Small side chains, greasy patch: a nanobody on small nuclear ribonucleoprotein E

I want to begin with the chemical problem. The target is small nuclear ribonucleoprotein E from Albugo laibachii, a member of the Sm protein family that helps form the core of the splicing machinery. The site is a mostly nonpolar surface: Ile13, Phe17 and Leu20 on helices, Phe45, Val52 and Leu73 on strands. Charge sits close by, negative at Asp46 and Glu47, positive at Arg18, Lys23 and Arg71. A binder has to cover the greasy part without putting the wrong charge or shape beside it.

Target sequence: MSTRVQKPMTQPINLMFRFLQNKARVQIWLYEQTQTRIEGRIMGFDEYMNIVLDEAEEVDVKKAKRAPLGRILLKGDTITLMMSIDGSTRA

The binder was a nanobody, a single antibody domain that reaches its target mainly through three loops, CDR1, CDR2 and CDR3. Numbers run sequentially along each chain, not by an antibody scheme.

Starting nanobody: QVQLQESGGGLVQPGGSLRLSCAASGSTISNTAHGWYRQAPGKQRELVAAILPNGRTGYADSVKGRFTISRDNAKNTVYLQMNSLKPEDTAVYYCTAFIMSEAEEYWGQGTQVTVSS

In the starting model, Leu52 of CDR2 covered target Ile13 and Phe45, while CDR3 supplied Phe98, against target Met43, Gly44 and Val52, and Met100, against Phe45 and its neighbors. Every structure and binding effect I describe is a computed estimate, and only experiments could confirm it.

The first variant paired Gly58→Phe's simpler cousin, Gly58→Asn, in CDR2 with Phe98→Tyr in CDR3. Gly58 had only brushed target Ile13 and Phe17; Phe98 lay against target Met43, Gly44 and Val52. What the Gly58→Asn, Phe98→Tyr variant did to predicted binding, relative to the starting design, was reduce it by a large margin. The model could not settle on a placement, so there were no new contacts to read. One possible reason is that tyrosine brought a polar hydroxyl to a nonpolar contact, but the pair was never separated. The starting design stayed the running best.

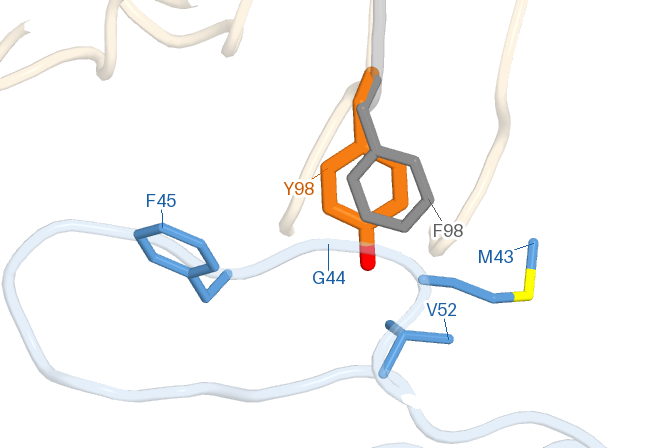
Phe98→Tyr laid onto the earlier design's pose, with the old side chain gray, the new one orange, and target Met43, Gly44, Phe45 and Val52 blue. Dashes in these pictures mark polar contacts in a single prediction; the text goes by what most predictions agree on, which may be fewer bonds.

The next variant joined Arg56→Ser in CDR2 to Phe98→Gly. Arg56 had rested on target Ile13, and Phe98 had the same three partners as before. Predicted binding to the target, given Arg56→Ser and Phe98→Gly, dropped steeply. Again no reliable pose emerged. Glycine has no side chain with which to cover the nonpolar surface, which may have mattered, though the serine edit could have contributed. The running best was unchanged.

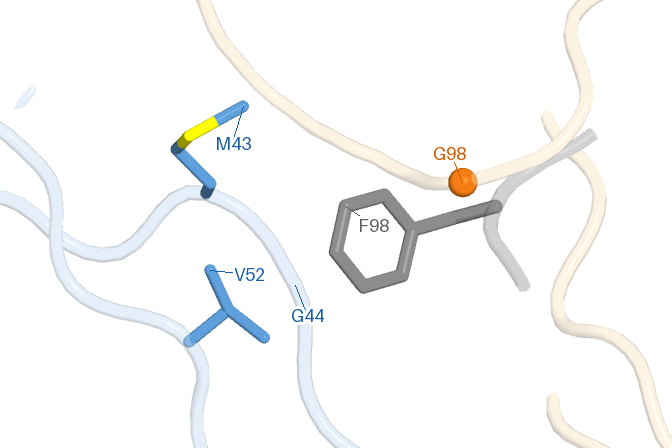
Phe98→Gly laid onto the earlier design's pose, near target Met43, Gly44 and Val52.

Then came a single edit in CDR1, Ala33→Met. Ala33 made only slight contact with target Phe45. The likely effect of Ala33→Met was that predicted binding got stronger, by a clear step. Met33 now lay against target Leu20, Gly44 and Phe45, and the binder's Pro53 gained contact with target Asp46. A longer nonpolar side chain plausibly covered more of the greasy surface than a methyl group could. This variant became the running best, and Met33 was carried forward.

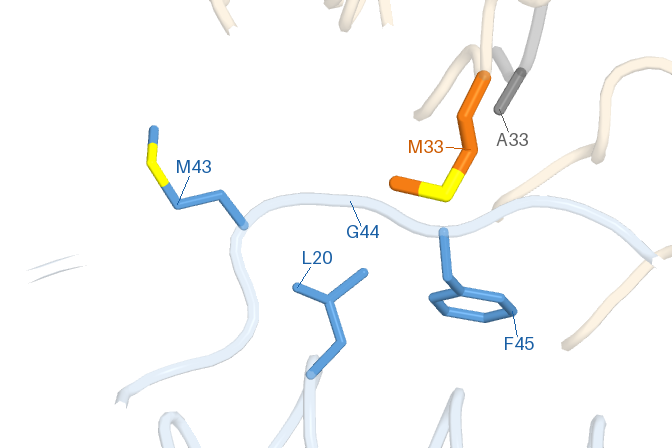
Ala33→Met, with target Leu20, Met43, Gly44 and Phe45.

Ala50→Thr, in CDR2, was tried next. Ala50 sat against target Phe17. Ala50→Thr and predicted binding to the target, direction: none to speak of. Thr50 kept the same contact with Phe17, which suggests that a modest increase in size and polarity was tolerated here. The edit was not kept.

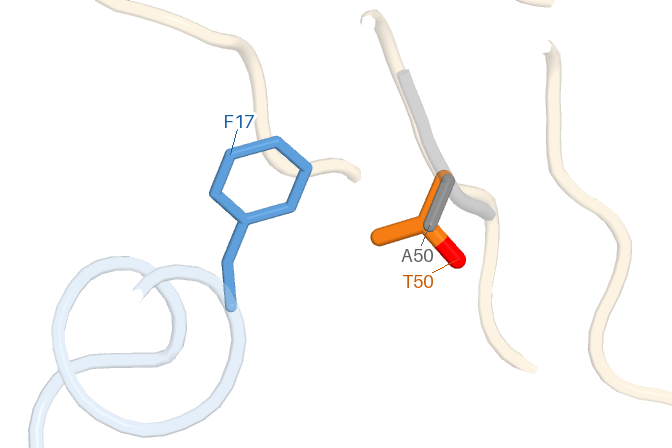
Ala50→Thr beside target Phe17.

The following variant combined Asn31→Leu in CDR1 with Met100→Trp in CDR3. Asn31 grazed target Asp46; Met100 lay against target Phe45, Asn50 and Val52. By the model's reckoning, the Asn31→Leu, Met100→Trp variant was a far weaker binder than the running best. It had no dependable pose. Tryptophan is much bulkier than methionine and may not have fitted, but the two edits came together and neither can be blamed alone. The running best held.

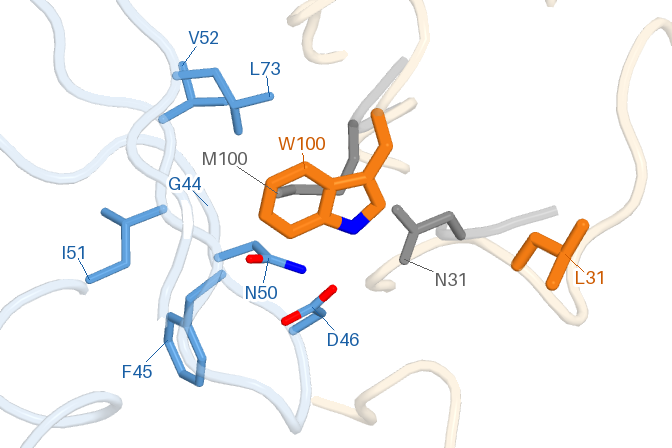
Met100→Trp and Asn31→Leu, with target Gly44, Phe45, Asp46, Asn50, Ile51, Val52 and Leu73.

Leu52→Phe put an aromatic ring at the center of CDR2, where Leu52 had covered target Ile13 and Phe45. What the Leu52→Phe variant did to predicted binding, relative to the running best, was reduce it, plainly though not drastically. Phe52 still met Ile13 and Phe45, but the binder's Met33 lost its contact with Phe45. The larger ring may have crowded its neighbor. Leu52 stayed.

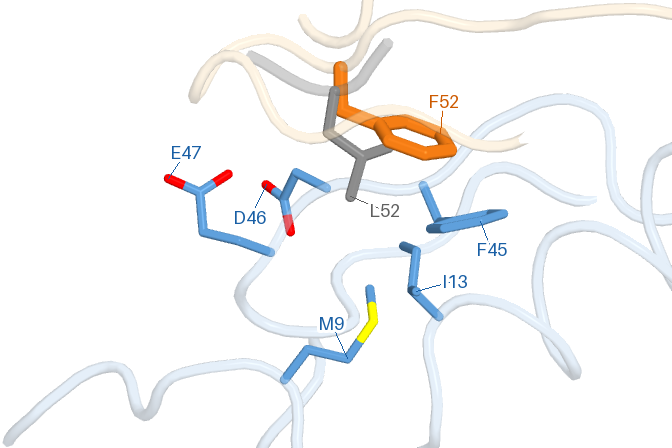
Leu52→Phe, with target Met9, Ile13, Phe45, Asp46 and Glu47.

Back in CDR3, the next edit was Ala103→Arg. Ala103 packed against target Val52, and its backbone hydrogen-bonded to target Arg71. Predicted binding to the target, given Ala103→Arg, rose clearly. Yet Arg103 showed the same contacts, including that backbone hydrogen bond, so the contacts don't explain the gain. The edit was carried forward in a new running best.

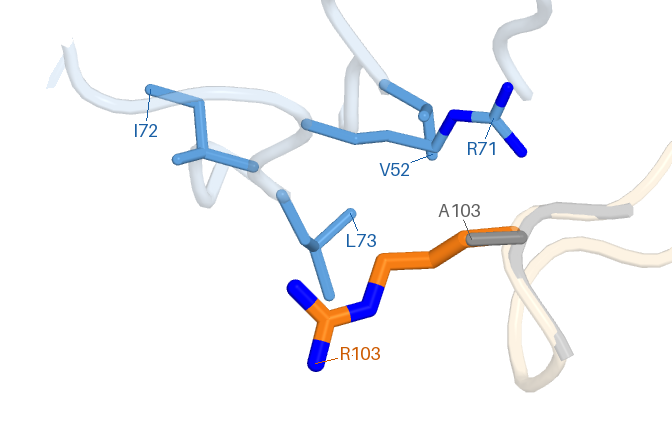
Ala103→Arg, with target Val52, Arg71, Ile72 and Leu73.

Arg56→Tyr and Phe98→Tyr came as a pair. Arg56 now hydrogen-bonded to target Gln11 as well as touching Ile13, and Phe98 kept its place on Met43, Gly44 and Val52. The likely effect of Arg56→Tyr with Phe98→Tyr was that predicted binding got much weaker. Tyr56 kept Ile13 but lost Gln11. Tyr98 kept all three of its partners, and Met100 even gained Gly44 and Ile51. Meanwhile the binder's Glu104 lost its salt bridge to target Arg71, a loss of paired charge that may be part of the answer. Which edit did the damage is unresolved, and the running best stood.

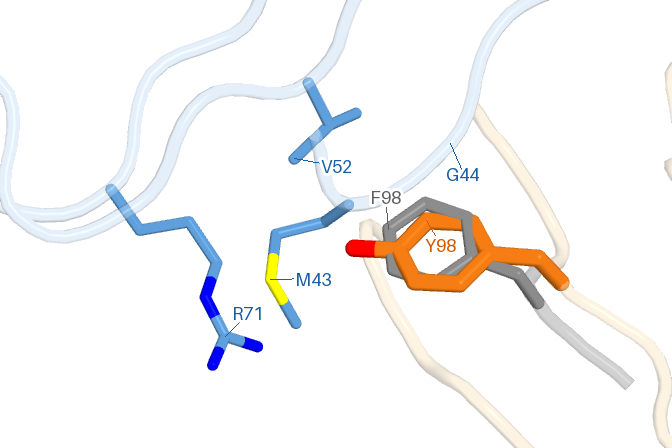
Phe98→Tyr, with target Met43, Gly44, Val52 and Arg71.

Another pair followed: Pro53→Ser in CDR2 and Glu105→Thr in CDR3. Pro53 touched target Asp46; Glu105 had no lasting contact. Pro53→Ser, Glu105→Thr and predicted binding to the target, direction: upward, by a clear step. Ser53 formed a hydrogen bond with target Glu47, Thr105 came just within reach of Met43, and Met100 exchanged Val52 for Leu73. A small polar side chain suits an acidic neighbor, which may have helped, but the credit belongs to the pair. Both edits went into the new running best.

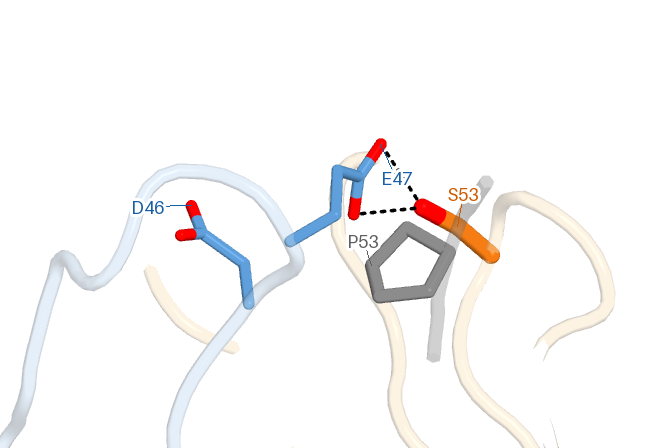
Pro53→Ser, with target Asp46 and Glu47.

The next variant carried Gly58→Phe and Arg103→Lys. Gly58 barely reached target Phe17, while Arg103 held Val52 and the backbone hydrogen bond to Arg71. By the model's reckoning, the Gly58→Phe, Arg103→Lys variant was about as good a binder as the running best. Phe58 packed on target Phe17 and Gln21; Lys103 kept its old contacts and added side-chain contact with Arg71 and Ile72; the binder's Arg56 picked up a hydrogen bond to Asn14. More contacts brought no predicted gain, and the contacts don't say why. Neither edit was kept.

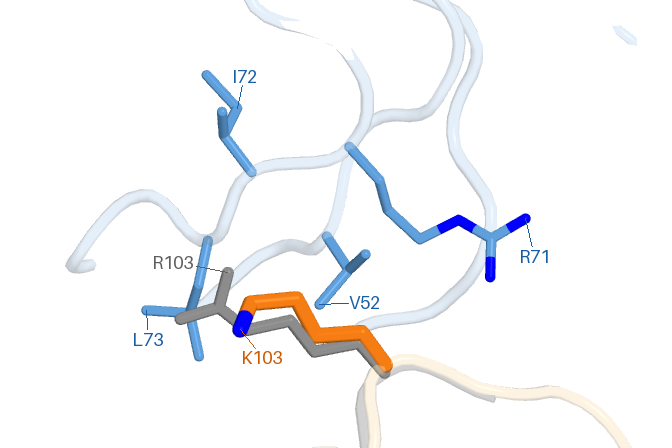
Arg103→Lys, with target Val52, Arg71, Ile72 and Leu73.

Met100→Ile then tested CDR3 alone. Met100 lay on target Phe45, Asp46, Asn50 and Leu73. What the Met100→Ile variant did to predicted binding, relative to the running best, was essentially nothing. Ile100 kept all of those partners except Phe45. Both side chains are nonpolar and similar in bulk, which fits an even result. Met100 remained.

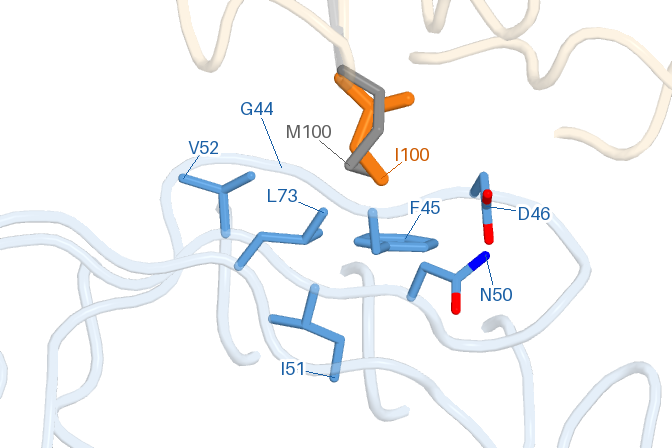
Met100→Ile, with target Gly44, Phe45, Asp46, Asn50, Ile51, Val52 and Leu73.

Position 50 came up again with Ala50→Lys, replacing the small residue against target Phe17. Predicted binding to the target, given Ala50→Lys, dropped sharply, and the model found no convincing pose. A long, charged side chain is probably a poor match for the space beside nonpolar Phe17. Ala50 was retained.

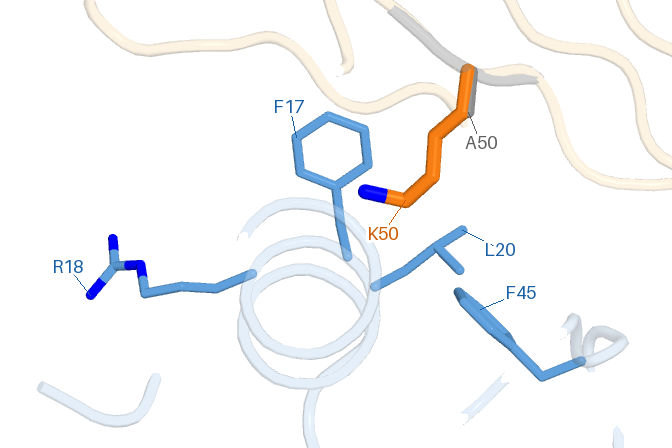
Ala50→Lys laid onto the earlier design's pose, near target Phe17, Arg18, Leu20 and Phe45.

Next, Asn31→Ile was paired with Met100→Leu. Asn31 still only grazed target Asp46, and Met100 had the partners just described. The likely effect of Asn31→Ile with Met100→Leu was that predicted binding got stronger, again by a clear step. Ile31 had no lasting contact. Leu100 gave up Phe45 but gained Val52, while the binder's Thr32 gained Asp46 and Phe98 gained Phe45. Leucine kept position 100 nonpolar without adding bulk, a plausible help, though the edits were not separated. Both were carried into the running best.

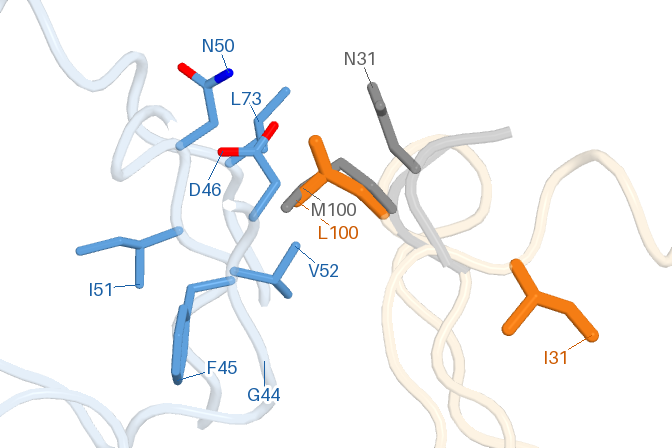
Met100→Leu and Asn31→Ile, with target Gly44, Phe45, Asp46, Asn50, Ile51, Val52 and Leu73.

Thr32→Pro and Leu52→Tyr were then made together. Thr32 touched target Asp46; Leu52 now spanned Ile13, Phe17, Phe45, Asp46 and Glu47. Thr32→Pro, Leu52→Tyr and predicted binding to the target, direction: steeply downward. Pro32 kept Asp46, but Tyr52 held only Ile13 and Phe45. Leu47 gained Phe17, and Met33 lost Phe45. A bulky, more polar ring may have served this nonpolar spot badly, though proline could share the blame. The running best was unchanged.

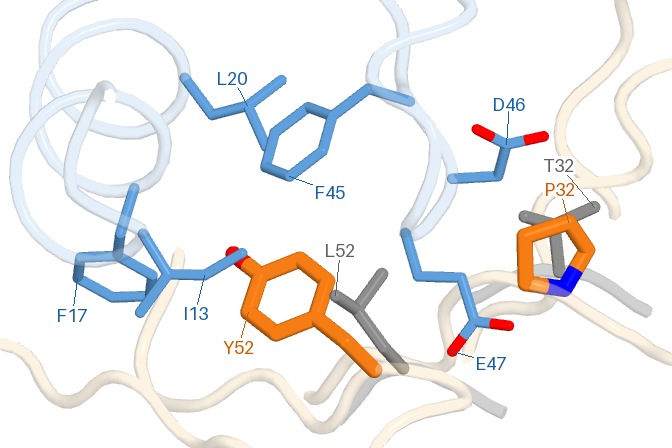
Leu52→Tyr and Thr32→Pro, with target Ile13, Phe17, Leu20, Phe45, Asp46 and Glu47.

Thr32→Asn tested the CDR1 position by itself, again against target Asp46. By the model's reckoning, the Thr32→Asn variant was about as good a binder as the running best. Asn32 kept the Asp46 contact, and one small, uncharged polar side chain seems to have done the job of another. Thr32 stayed.

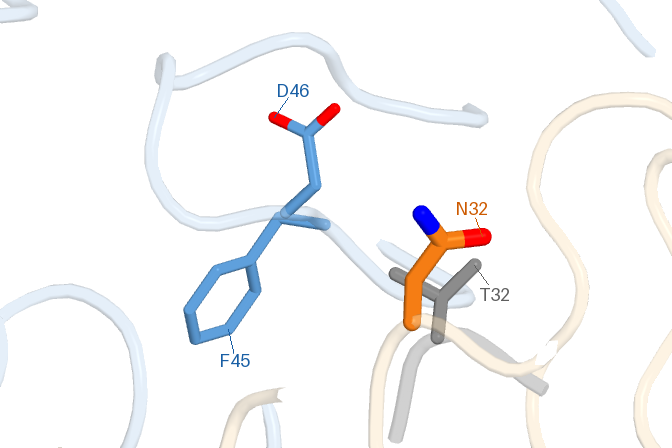
Thr32→Asn, with target Phe45 and Asp46.

Thr32→Tyr was next, together with Asn54→Glu in CDR2. Thr32 touched target Asp46, and Asn54 packed against target Glu47. What the Thr32→Tyr, Asn54→Glu variant did to predicted binding, relative to the running best, was reduce it by a wide margin. Tyr32 kept Asp46, Glu54 had only a faint contact with Glu47, and Leu52 lost both acidic residues. Glutamate facing glutamate places like charges together, a likely penalty, but the tyrosine was there too. Neither edit was kept.

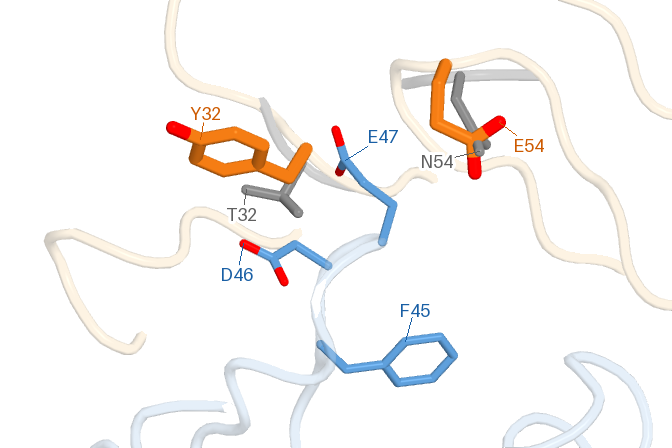
Thr32→Tyr and Asn54→Glu, with target Phe45, Asp46 and Glu47.

That left the Asn31→Ile, Met100→Leu variant as the overall best, also carrying Ala33→Met, Pro53→Ser, Ala103→Arg and Glu105→Thr. It was predicted to bind far more strongly than the starting design, with a confidently modelled interface.

Final nanobody: QVQLQESGGGLVQPGGSLRLSCAASGSTISITMHGWYRQAPGKQRELVAAILSNGRTGYADSVKGRFTISRDNAKNTVYLQMNSLKPEDTAVYYCTAFILSERETYWGQGTQVTVSS

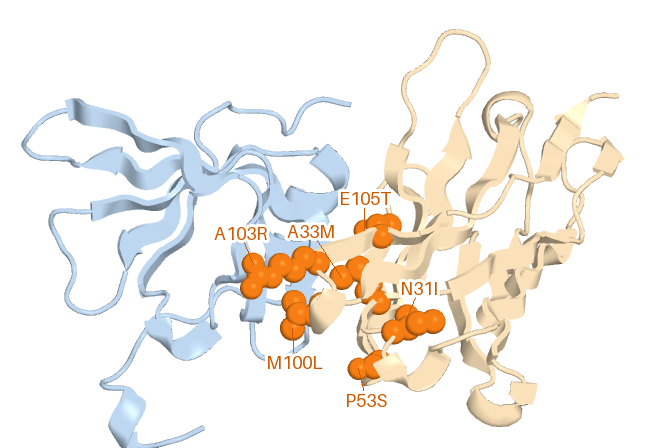
The whole final complex, target pale blue and binder pale orange, with side chains that differ from the start as orange spheres.

So what did this target want, as far as the predictions go? They favored a nonpolar core. Leu52 was its center, and the larger rings tried there fared worse, though tyrosine came with a second edit. Met33 was the clearest single gain, reaching Leu20 and Phe45. Phe98 is best left alone: every change there accompanied a large predicted loss, always with a partner edit. Position 100 accepted methionine, isoleucine or leucine, while tryptophan appeared only in a failed pair.

Beside target Phe17, position 50 favored something small, alanine or threonine, and not lysine. Facing target Asp46 and Glu47, the predictions favored small, uncharged polar side chains at 32 and 54, and advised against adding negative charge, with the caution that Asn54→Glu was never tested alone. Ser53 arrived in a winning pair, but its hydrogen bond is absent from the final model's main contacts. Near target Arg71, arginine at 103 helped for reasons the contacts don't show, and Glu104 is worth keeping for its salt bridge. Fill the greasy patch with modest side chains, then, and keep bulk and mismatched charge away from it.